Q: The target is the bacterial sporulation protein YlmC, with a PRC-barrel domain, and the starting design is an 88-residue minibinder.

Target: MTQPLDLPAEDVDFLISSHKVDGTPVRTRDGVALGAVSTFKIDRRTGQVTYVVLRIGGLLGIGQTFYPVPWSALTYDAENVGYVVSIDKRLLEGGPSFSGSTEPVFDRAYAGRVSSYYASVA

Starting design: SPEELAVKRFKGRRTFDEIFDAAEAEIARLLPGADVSSPELVALGPGRFVGFFEPEAIVLEITSSDEETILRLRRATPEEIAAAEAAQ

Here is the predicted structure of the unmutated complex.
């Protein structure tokens, strides 16, 4: 059967199970390991992803920093199983972030802060 | 300038959270009636934002280099408010 082997990868991988989101690898455009997806923040009313929280750094879950980034900054790479982030590391590190002990209130104003920062650096 | 509320200078590059926290502190100090608890923020261009610290609309202008970061605060013009509302 040649037809299943010819199917585009996006037809196979177009959905994500919510329990598999955490830990999905994230790399730079150059292929350098950056970190992993922590979670998607989904608008309860629309079902759309408002932003994706990346975790970067740390050892055994200690010392990690979390970076909310726009969904549009991530491209799924089925070949290498993970996301490529389009944001330069320096711009990411200058943006909104938090630690496990300094979580913001995840409200509309915070989402606006995230989107506005990335709009301003684009 | 007559419309400028404050200029804050920082040594080196600063994160957006550090700059925004400083902006909120200055706005609260200079405009005691402004609500800094959950402002809506809208980008108008590179390093330029309108923050809605009700009832105030304040422009934040941020310039950064390896040597310093400068935050400028001023009241938004009606045109800037309209542009920010249209961008939302």
């Amino acid at each position: 059967m040649t037809q299943p082997l010819d199917l585009p990868a996006e037809d196979v991988d177009f959905l994500i199970s919510s329990h598999k989101v955490d830990g999905t690898p994230v790399r730079t455009r150059d292929g350098v390991a950056l970190g992993a997806v922590s979670t998607f923040k989904i608008d309860r009313r629309t079902g759309q992803v408002t932003y994706v929280v990346l975790r970067i750094g740390g050892l055994l879950g200690i010392g990690q920093t979390f970076y909310p980034v726009p969904w549009s900054a991530l491209t799924y790479d089925a070949e290498n199983v993970g996301y490529v982030v389009s944001i330069d590391k320096r711009l990411l590190e200058g943006g909104p972030s938090f630690s496990g002990s300094t979580e913001p209130v995840f409200d509309r104003a915070y989402a606006g802060r995230v989107s506005s920062y990335y709009a301003s650096v684009a | 300038s007559p419309e400028e509320l404050a200029v804050k200078r920082f040594k080196g590059r600063r994160t957006f959270d550090e700059i925004f926290d400083a902006a909120e502190a200055e706005i609260a100090r200079l405009l005691p009636g402004a609500d800094v608890s959950s402002p809506e923020l809208v980008a108008l261009g590179p390093g330029r934002f309108v923050g809605f610290f009700e009832p105030e609309a304040i422009v934040l202008e941020i310039t950064s280099s390896d040597e310093e970061t400068i935050l400028r605060l001023r009241r938004a013009t009606p045109e800037e408010i309209a542009a920010a509302e249209a961008a939302q």

How does the binder sit?

A: Its first helix lies against target Gly94 to Ser97. Binder Phe16 makes a backbone hydrogen bond with target Gly94 and rests on target Gly95, Arg113 and Tyr117. Binder Leu41, Ala43 and Phe49, on two strands, cover the target helix around Ser116 and Ser120. Binder Asp17 and Asp66 form salt bridges with target Arg113 and Arg90, respectively. All structures and outcomes here are computed predictions, untested by experiment.

Q: Do Phe16→Tyr, Asp17→Gly, Val42→Tyr and Asp66→Asn make a stronger binder or a weaker one?

A: A far weaker one is predicted, so the start remains the working design. No reliable pose emerges. Both salt-bridging carboxylates are gone, and glycine may loosen the first helix, but the four effects can't be separated.

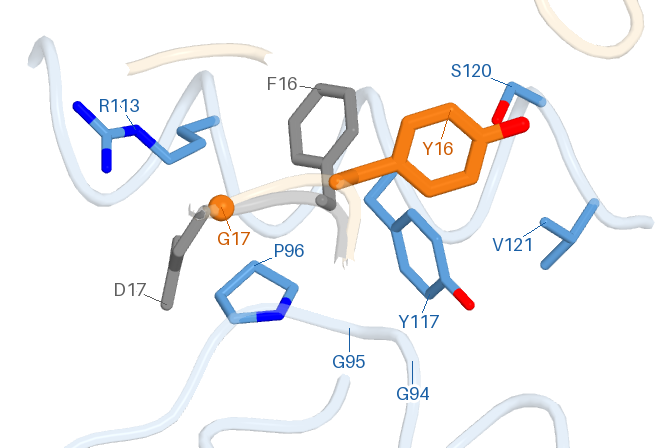
Phe16→Tyr and Asp17→Gly laid onto the earlier pose, with old side chains gray, new ones orange and target residues, including Gly94 and Arg113, blue. Only one of the repeated predictions is pictured each time, with dashes for its possible hydrogen bonds; the text counts only contacts that most of the models share.

Q: Should I prioritize Thr15→Ser, Val42→Ser and Phe49→Tyr?

A: Yes, predicted binding rises, and all three enter the working design. Binder Tyr49 keeps the ring's packing against target Ser116 and Ser120, reaches target Tyr117 and hydrogen-bonds to Ser120. The backbones of binder Gly45 and Gly47 also bond to that serine. The new serines only graze the target, so tyrosine is the likeliest contributor, though it isn't tested alone.

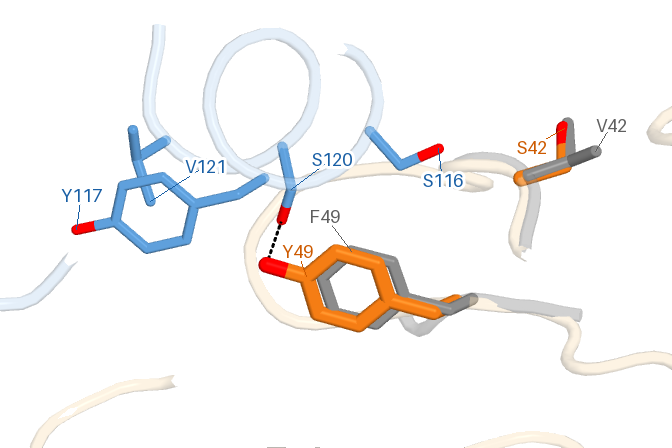
Phe49→Tyr and Val42→Ser beside target Ser116, Tyr117 and Ser120.

Q: Would ordering Phe16→Leu, Phe20→Ala, Ser42→Gly and Gly47→Lys give me a better binder?

A: No, the prediction is a much worse one, with no dependable placement. The design gives up both aromatic rings that lean on target Arg113, and lysine may distort the binder loop where Gly47 bonds to target Ser120.

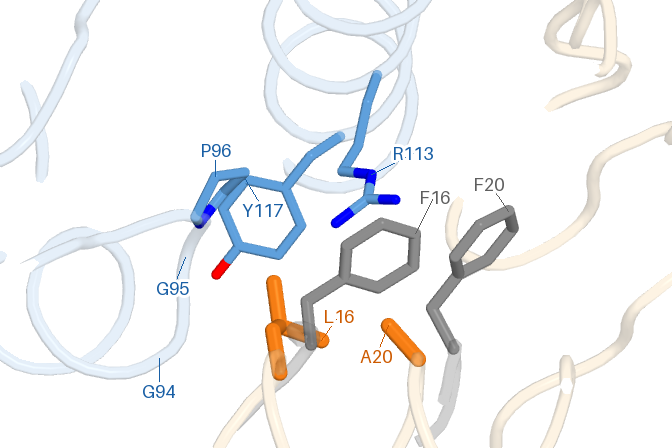
Phe16→Leu and Phe20→Ala on the earlier pose, near target Gly95, Arg113 and Tyr117.

Q: Are Ser38→Val and Pro46→Ala an improvement?

A: No, a large predicted regression, with the binder's position uncertain. Binder Ser38 only brushes target Asp107 and Ala109, as Pro46 does target Ser120, so the contacts don't explain the drop.

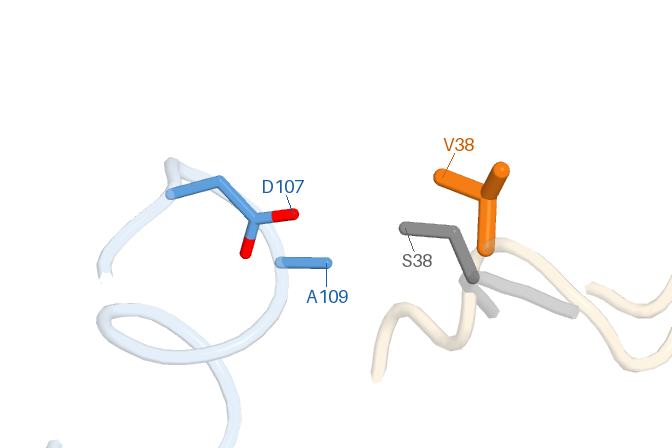
Ser38→Val on the earlier pose, near target Asp107 and Ala109.

Q: Is the design with Ser38→Asn and Pro46→Arg stronger or weaker?

A: Much weaker, as modelled. Binder Asn38 gains a hydrogen bond to target Asp107, and the backbones of binder Arg46 and Arg48 bond to target Ser120. However, binder Gly45 and Tyr49 lose their bonds to that serine, and binder Asp17 loses its salt bridge with target Arg113. New hydrogen bonds need not mean a net gain.

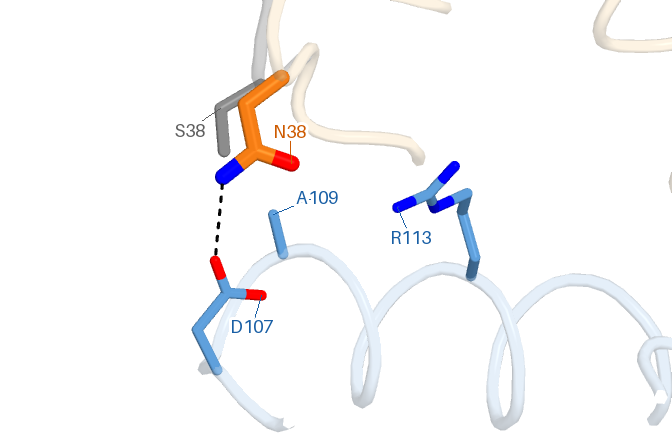
Ser38→Asn beside target Asp107, Ala109 and Arg113.

Q: Do Phe10→Met and Ser38→Asn deserve priority?

A: No, expected binding falls sharply. Binder Asn38 again bonds to target Asp107, and position 10 has no lasting target contact before or after. Methionine might disturb the binder's own packing, but the interface offers no explanation.

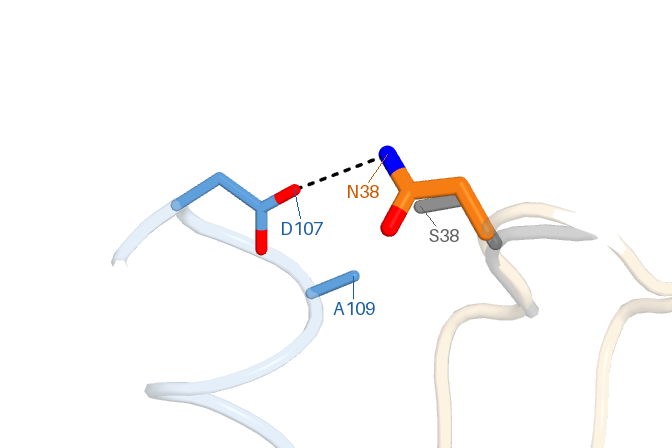
Ser38→Asn beside target Asp107 and Ala109.

Q: Would I get a better binder with Glu24→Val, Ser37→Asp, Ser38→Asn and Pro46→Arg?

A: Yes, a better one is predicted, and all four carry forward. Binder Asn38 bonds to target Asp107, and the binder backbone from Arg46 to Arg48 gains bonds to target Ser120. Binder Asp17 loses its salt bridge, while binder Phe16 and Leu41 ease off target Arg113 and Ser116, respectively. Since the mutations at 38 and 46 fare poorly as a pair, Val24, Asp37 or both make the difference. Neither touches the target consistently, so the effect may be indirect.

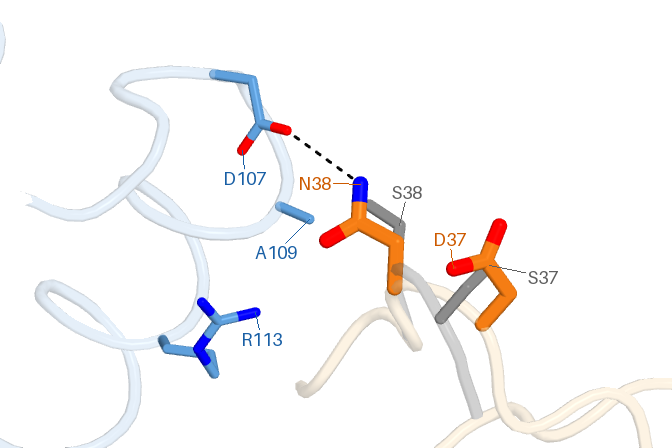
Ser38→Asn and Ser37→Asp with target Asp107, Ala109 and Arg113.

Q: Do Phe16→Gln, Gly47→Ala, Arg48→Tyr and Asp66→Glu improve binding?

A: No, they bring a steep computed decline and no convincing pose. Glutamine removes the ring lying against target Gly95, Pro96 and Tyr117. Alanine may also resist the backbone shape that lets binder Gly47 bond to target Ser120.

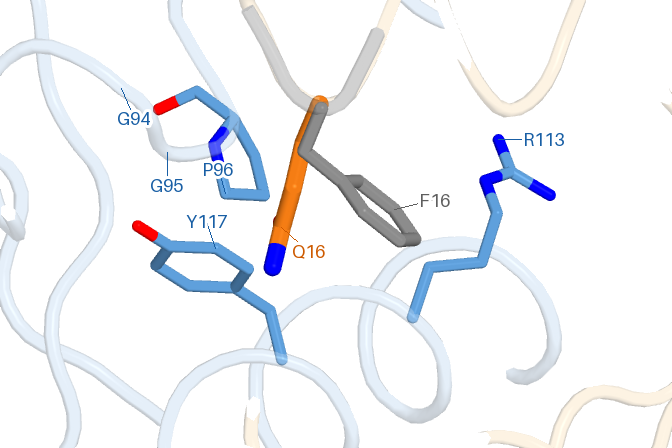
Phe16→Gln on the earlier pose, near target Gly95, Pro96 and Tyr117.

Q: Which way does binding go with Arg13→Pro, Pro39→Val, Ser42→Val and Tyr49→Phe?

A: It is predicted to be far weaker. Binder Phe49 doesn't keep tyrosine's contact with target Tyr117, and binder Pro13 leaves target Arg90. Binder Phe16 also loses its packing on target Pro96, Asn38 its bond to target Asp107, and Arg46 its bond to target Ser120. Such scattered losses suggest a shift in seating.

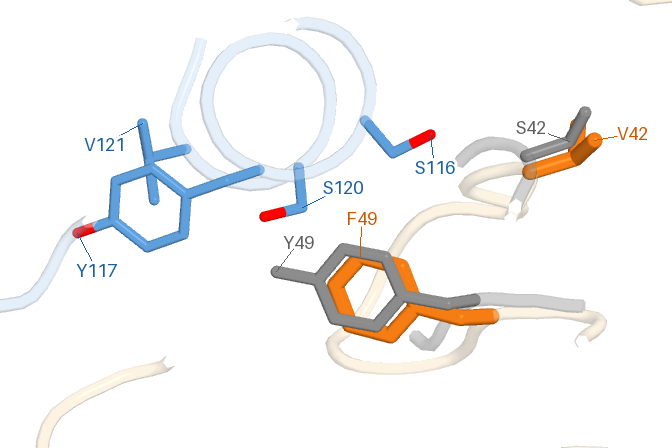
Tyr49→Phe and Ser42→Val beside target Ser116, Tyr117 and Ser120.

Q: Should Asp17→Tyr, Ser42→Thr and Arg46→Gln go high on my list?

A: No, modelled binding drops a long way, and the pose is unresolved. Binder Asp17 fits against target Pro96 and hydrogen-bonds to the backbone of target Ser97. A bulky tyrosine may not manage that, although the other mutations could share the blame.

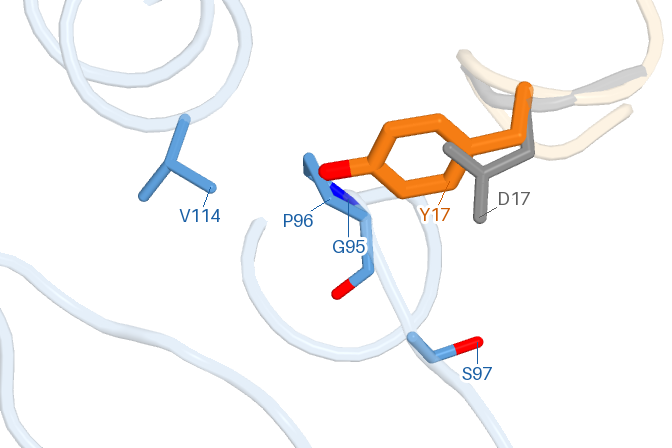
Asp17→Tyr on the earlier pose, near target Pro96 and Ser97.

Q: Would ordering Leu41→Asp, Ala43→Val and Arg48→Lys get me something better?

A: No, something much worse is expected, with no trustworthy pose. Aspartate puts a charge where binder Leu41 offers nonpolar packing to target Arg113. Valine may crowd the spot where binder Ala43 meets target Ser116, Ala119 and Ser120.

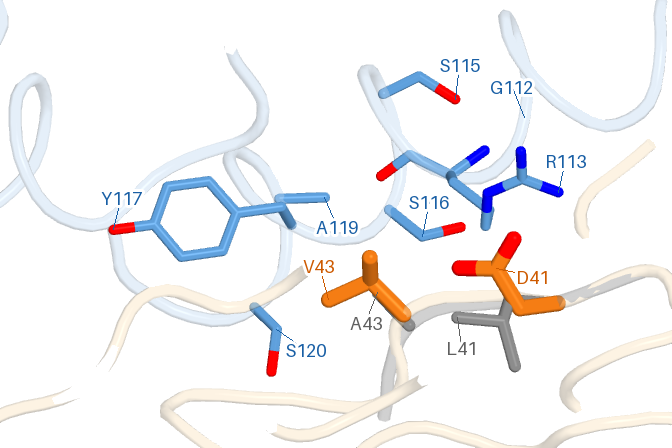
Ala43→Val and Leu41→Asp on the earlier pose, near target Arg113, Ser116 and Ala119.

Q: Is the design with Pro39→Ile, Arg46→Lys and Tyr49→Lys an improvement?

A: No, it is a major predicted regression and can't be placed reliably. A flexible, charged lysine is probably a poor substitute for the ring spanning target Ser116, Tyr117 and Ser120, though the loop mutations may matter too.

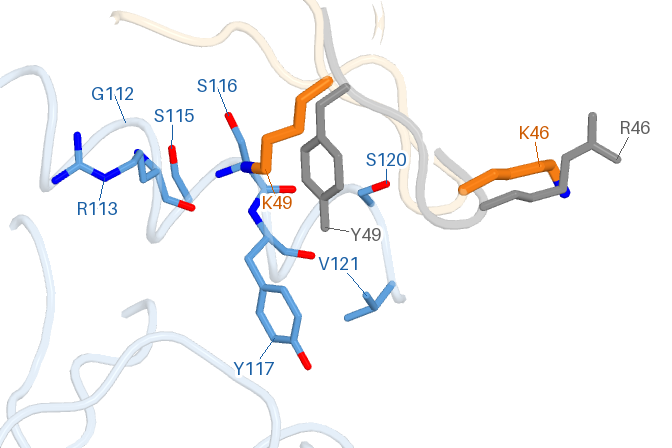
Tyr49→Lys and Arg46→Lys on the earlier pose, near target Ser116, Tyr117 and Ser120.

Q: Do Gly45→Tyr and Tyr49→Thr strengthen or weaken binding?

A: They weaken it greatly in the prediction, leaving the pose in doubt. Threonine is probably too short to cover the same target surface, while binder position 45 gains bulk right beside target Ser120.

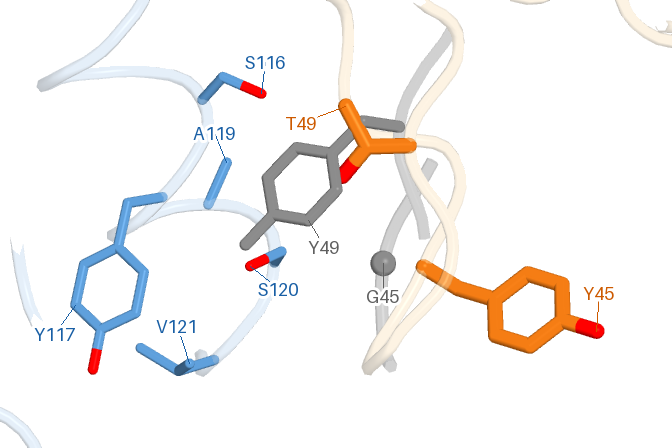
Tyr49→Thr and Gly45→Tyr with target Ser116, Tyr117 and Ser120.

Q: Should I prioritize Tyr49→Phe with Asp66→Asn?

A: No, computed binding falls heavily. Binder Phe49 keeps the ring's packing partners, but neutral Asn66 gives up the salt bridge with target Arg90, and binder Arg13 stops packing there. Binder Gly47 and Arg48 also lose backbone bonding to target Ser120. Either mutation could be responsible.

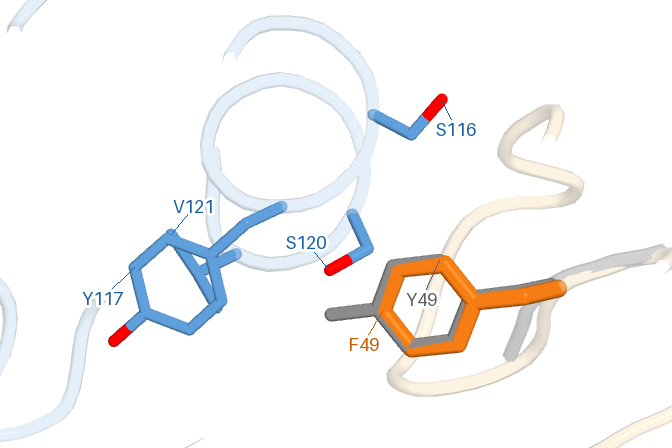
Tyr49→Phe beside target Ser116, Tyr117 and Ser120.

Q: Would Arg13→Phe and Tyr49→Leu give me a better binder?

A: No, a far worse one by prediction. Binder Phe13 trades a like-charge encounter with target Arg90 for packing on target Gly94, and binder Phe16 regains target Arg113. But binder Leu49 misses target Tyr117, and hydrogen bonds are lost from binder Asn38 to target Asp107 and from binder Gly47 and Arg48 to target Ser120. Those losses seem to outweigh the gains.

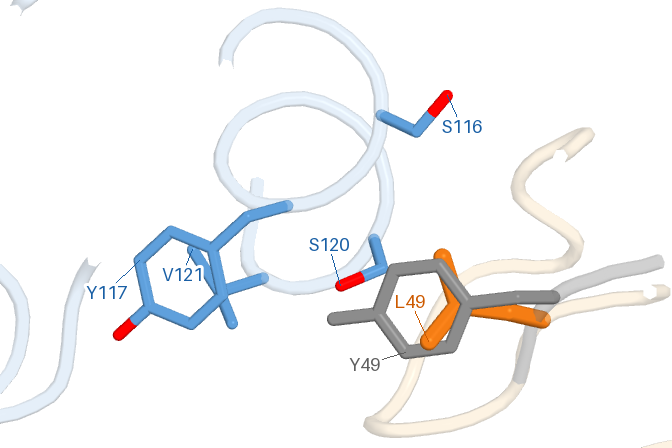
Tyr49→Leu beside target Ser116, Tyr117 and Ser120.

Q: Do Phe20→Trp and Ile62→Pro represent an improvement?

A: Yes, a predicted improvement, and both join the working design. Binder Trp20 still lies against target Arg113, and its larger ring may suit arginine's flat, charged end. Binder Phe16 recovers its packing on that arginine, as binder Leu41 does on target Ser116. Binder Pro62 makes no stable target contact, but an indirect contribution remains possible.

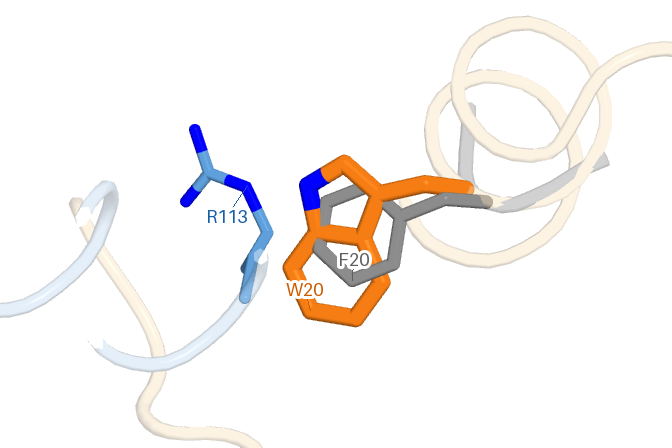
Phe20→Trp beside target Arg113.

Q: Is the binder stronger or weaker with Ser15→Thr, Asn38→Ile and Tyr49→Asn?

A: It is predicted to be far weaker, with no settled pose, so the working design stands. Isoleucine's side chain can't hydrogen-bond to target Asp107, and asparagine has no ring to lay across target Ser116, Tyr117 and Ser120. Both changes plausibly hurt.

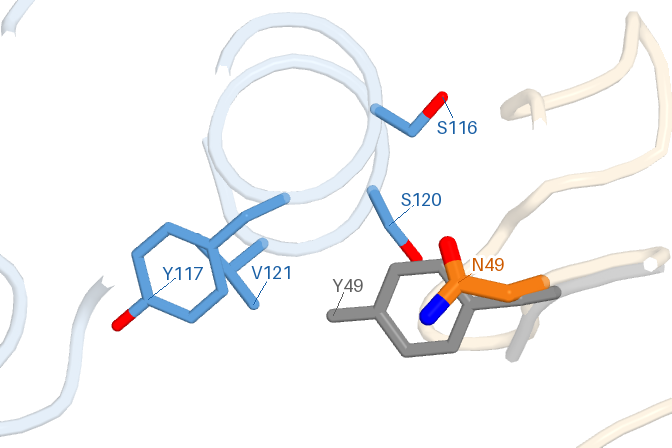
Tyr49→Asn on the earlier pose, near target Ser116, Tyr117 and Ser120.

Q: Which design is best overall?

A: The one carrying Thr15→Ser, Phe20→Trp, Glu24→Val, Ser37→Asp, Ser38→Asn, Val42→Ser, Pro46→Arg, Phe49→Tyr and Ile62→Pro. It is predicted to bind far better than the start, with a confidently modelled interface.

Final design: SPEELAVKRFKGRRSFDEIWDAAVAEIARLLPGADVDNPELSALGRGRYVGFFEPEAIVLEPTSSDEETILRLRRATPEEIAAAEAAQ

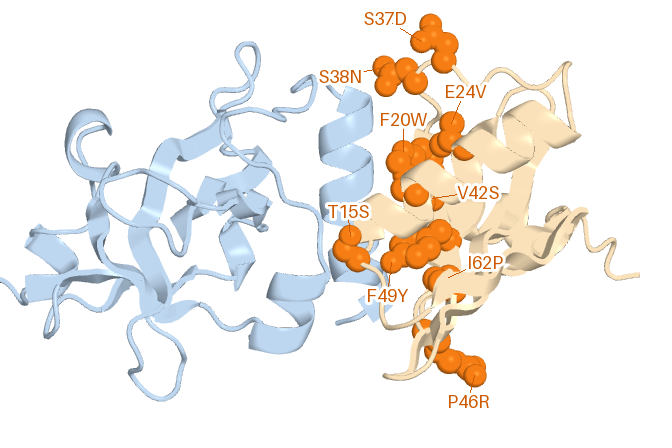
The whole final complex, with the target pale blue, the binder pale orange and side chains that differ from the start as orange spheres.

Q: What does this target want from a binder?

A: The predictions favor aromatic rings at binder positions 16 and 20, with phenylalanine against target Gly95, Pro96, Arg113 and Tyr117, and tryptophan on Arg113. They favor tyrosine at binder position 49, across target Ser116, Tyr117 and Ser120, with nonpolar Leu41 and small Ala43 of the binder against the same helix. Hydrogen bonds complete the interface: binder Asp17 to the backbone of target Ser97, the binder backbone from Arg46 through Gly47 to Arg48 with target Ser120, and binder Asn38 to target Asp107. Asn38 and Arg46 feature in a gain only alongside Val24 and Asp37.

The predictions argue against replacing binder Phe16, Asp17, Gly47 or Tyr49, or putting charge at 41 together with bulk at 43. Every design that does so fares far worse, though each carries several mutations, so the case against any single one remains an inference.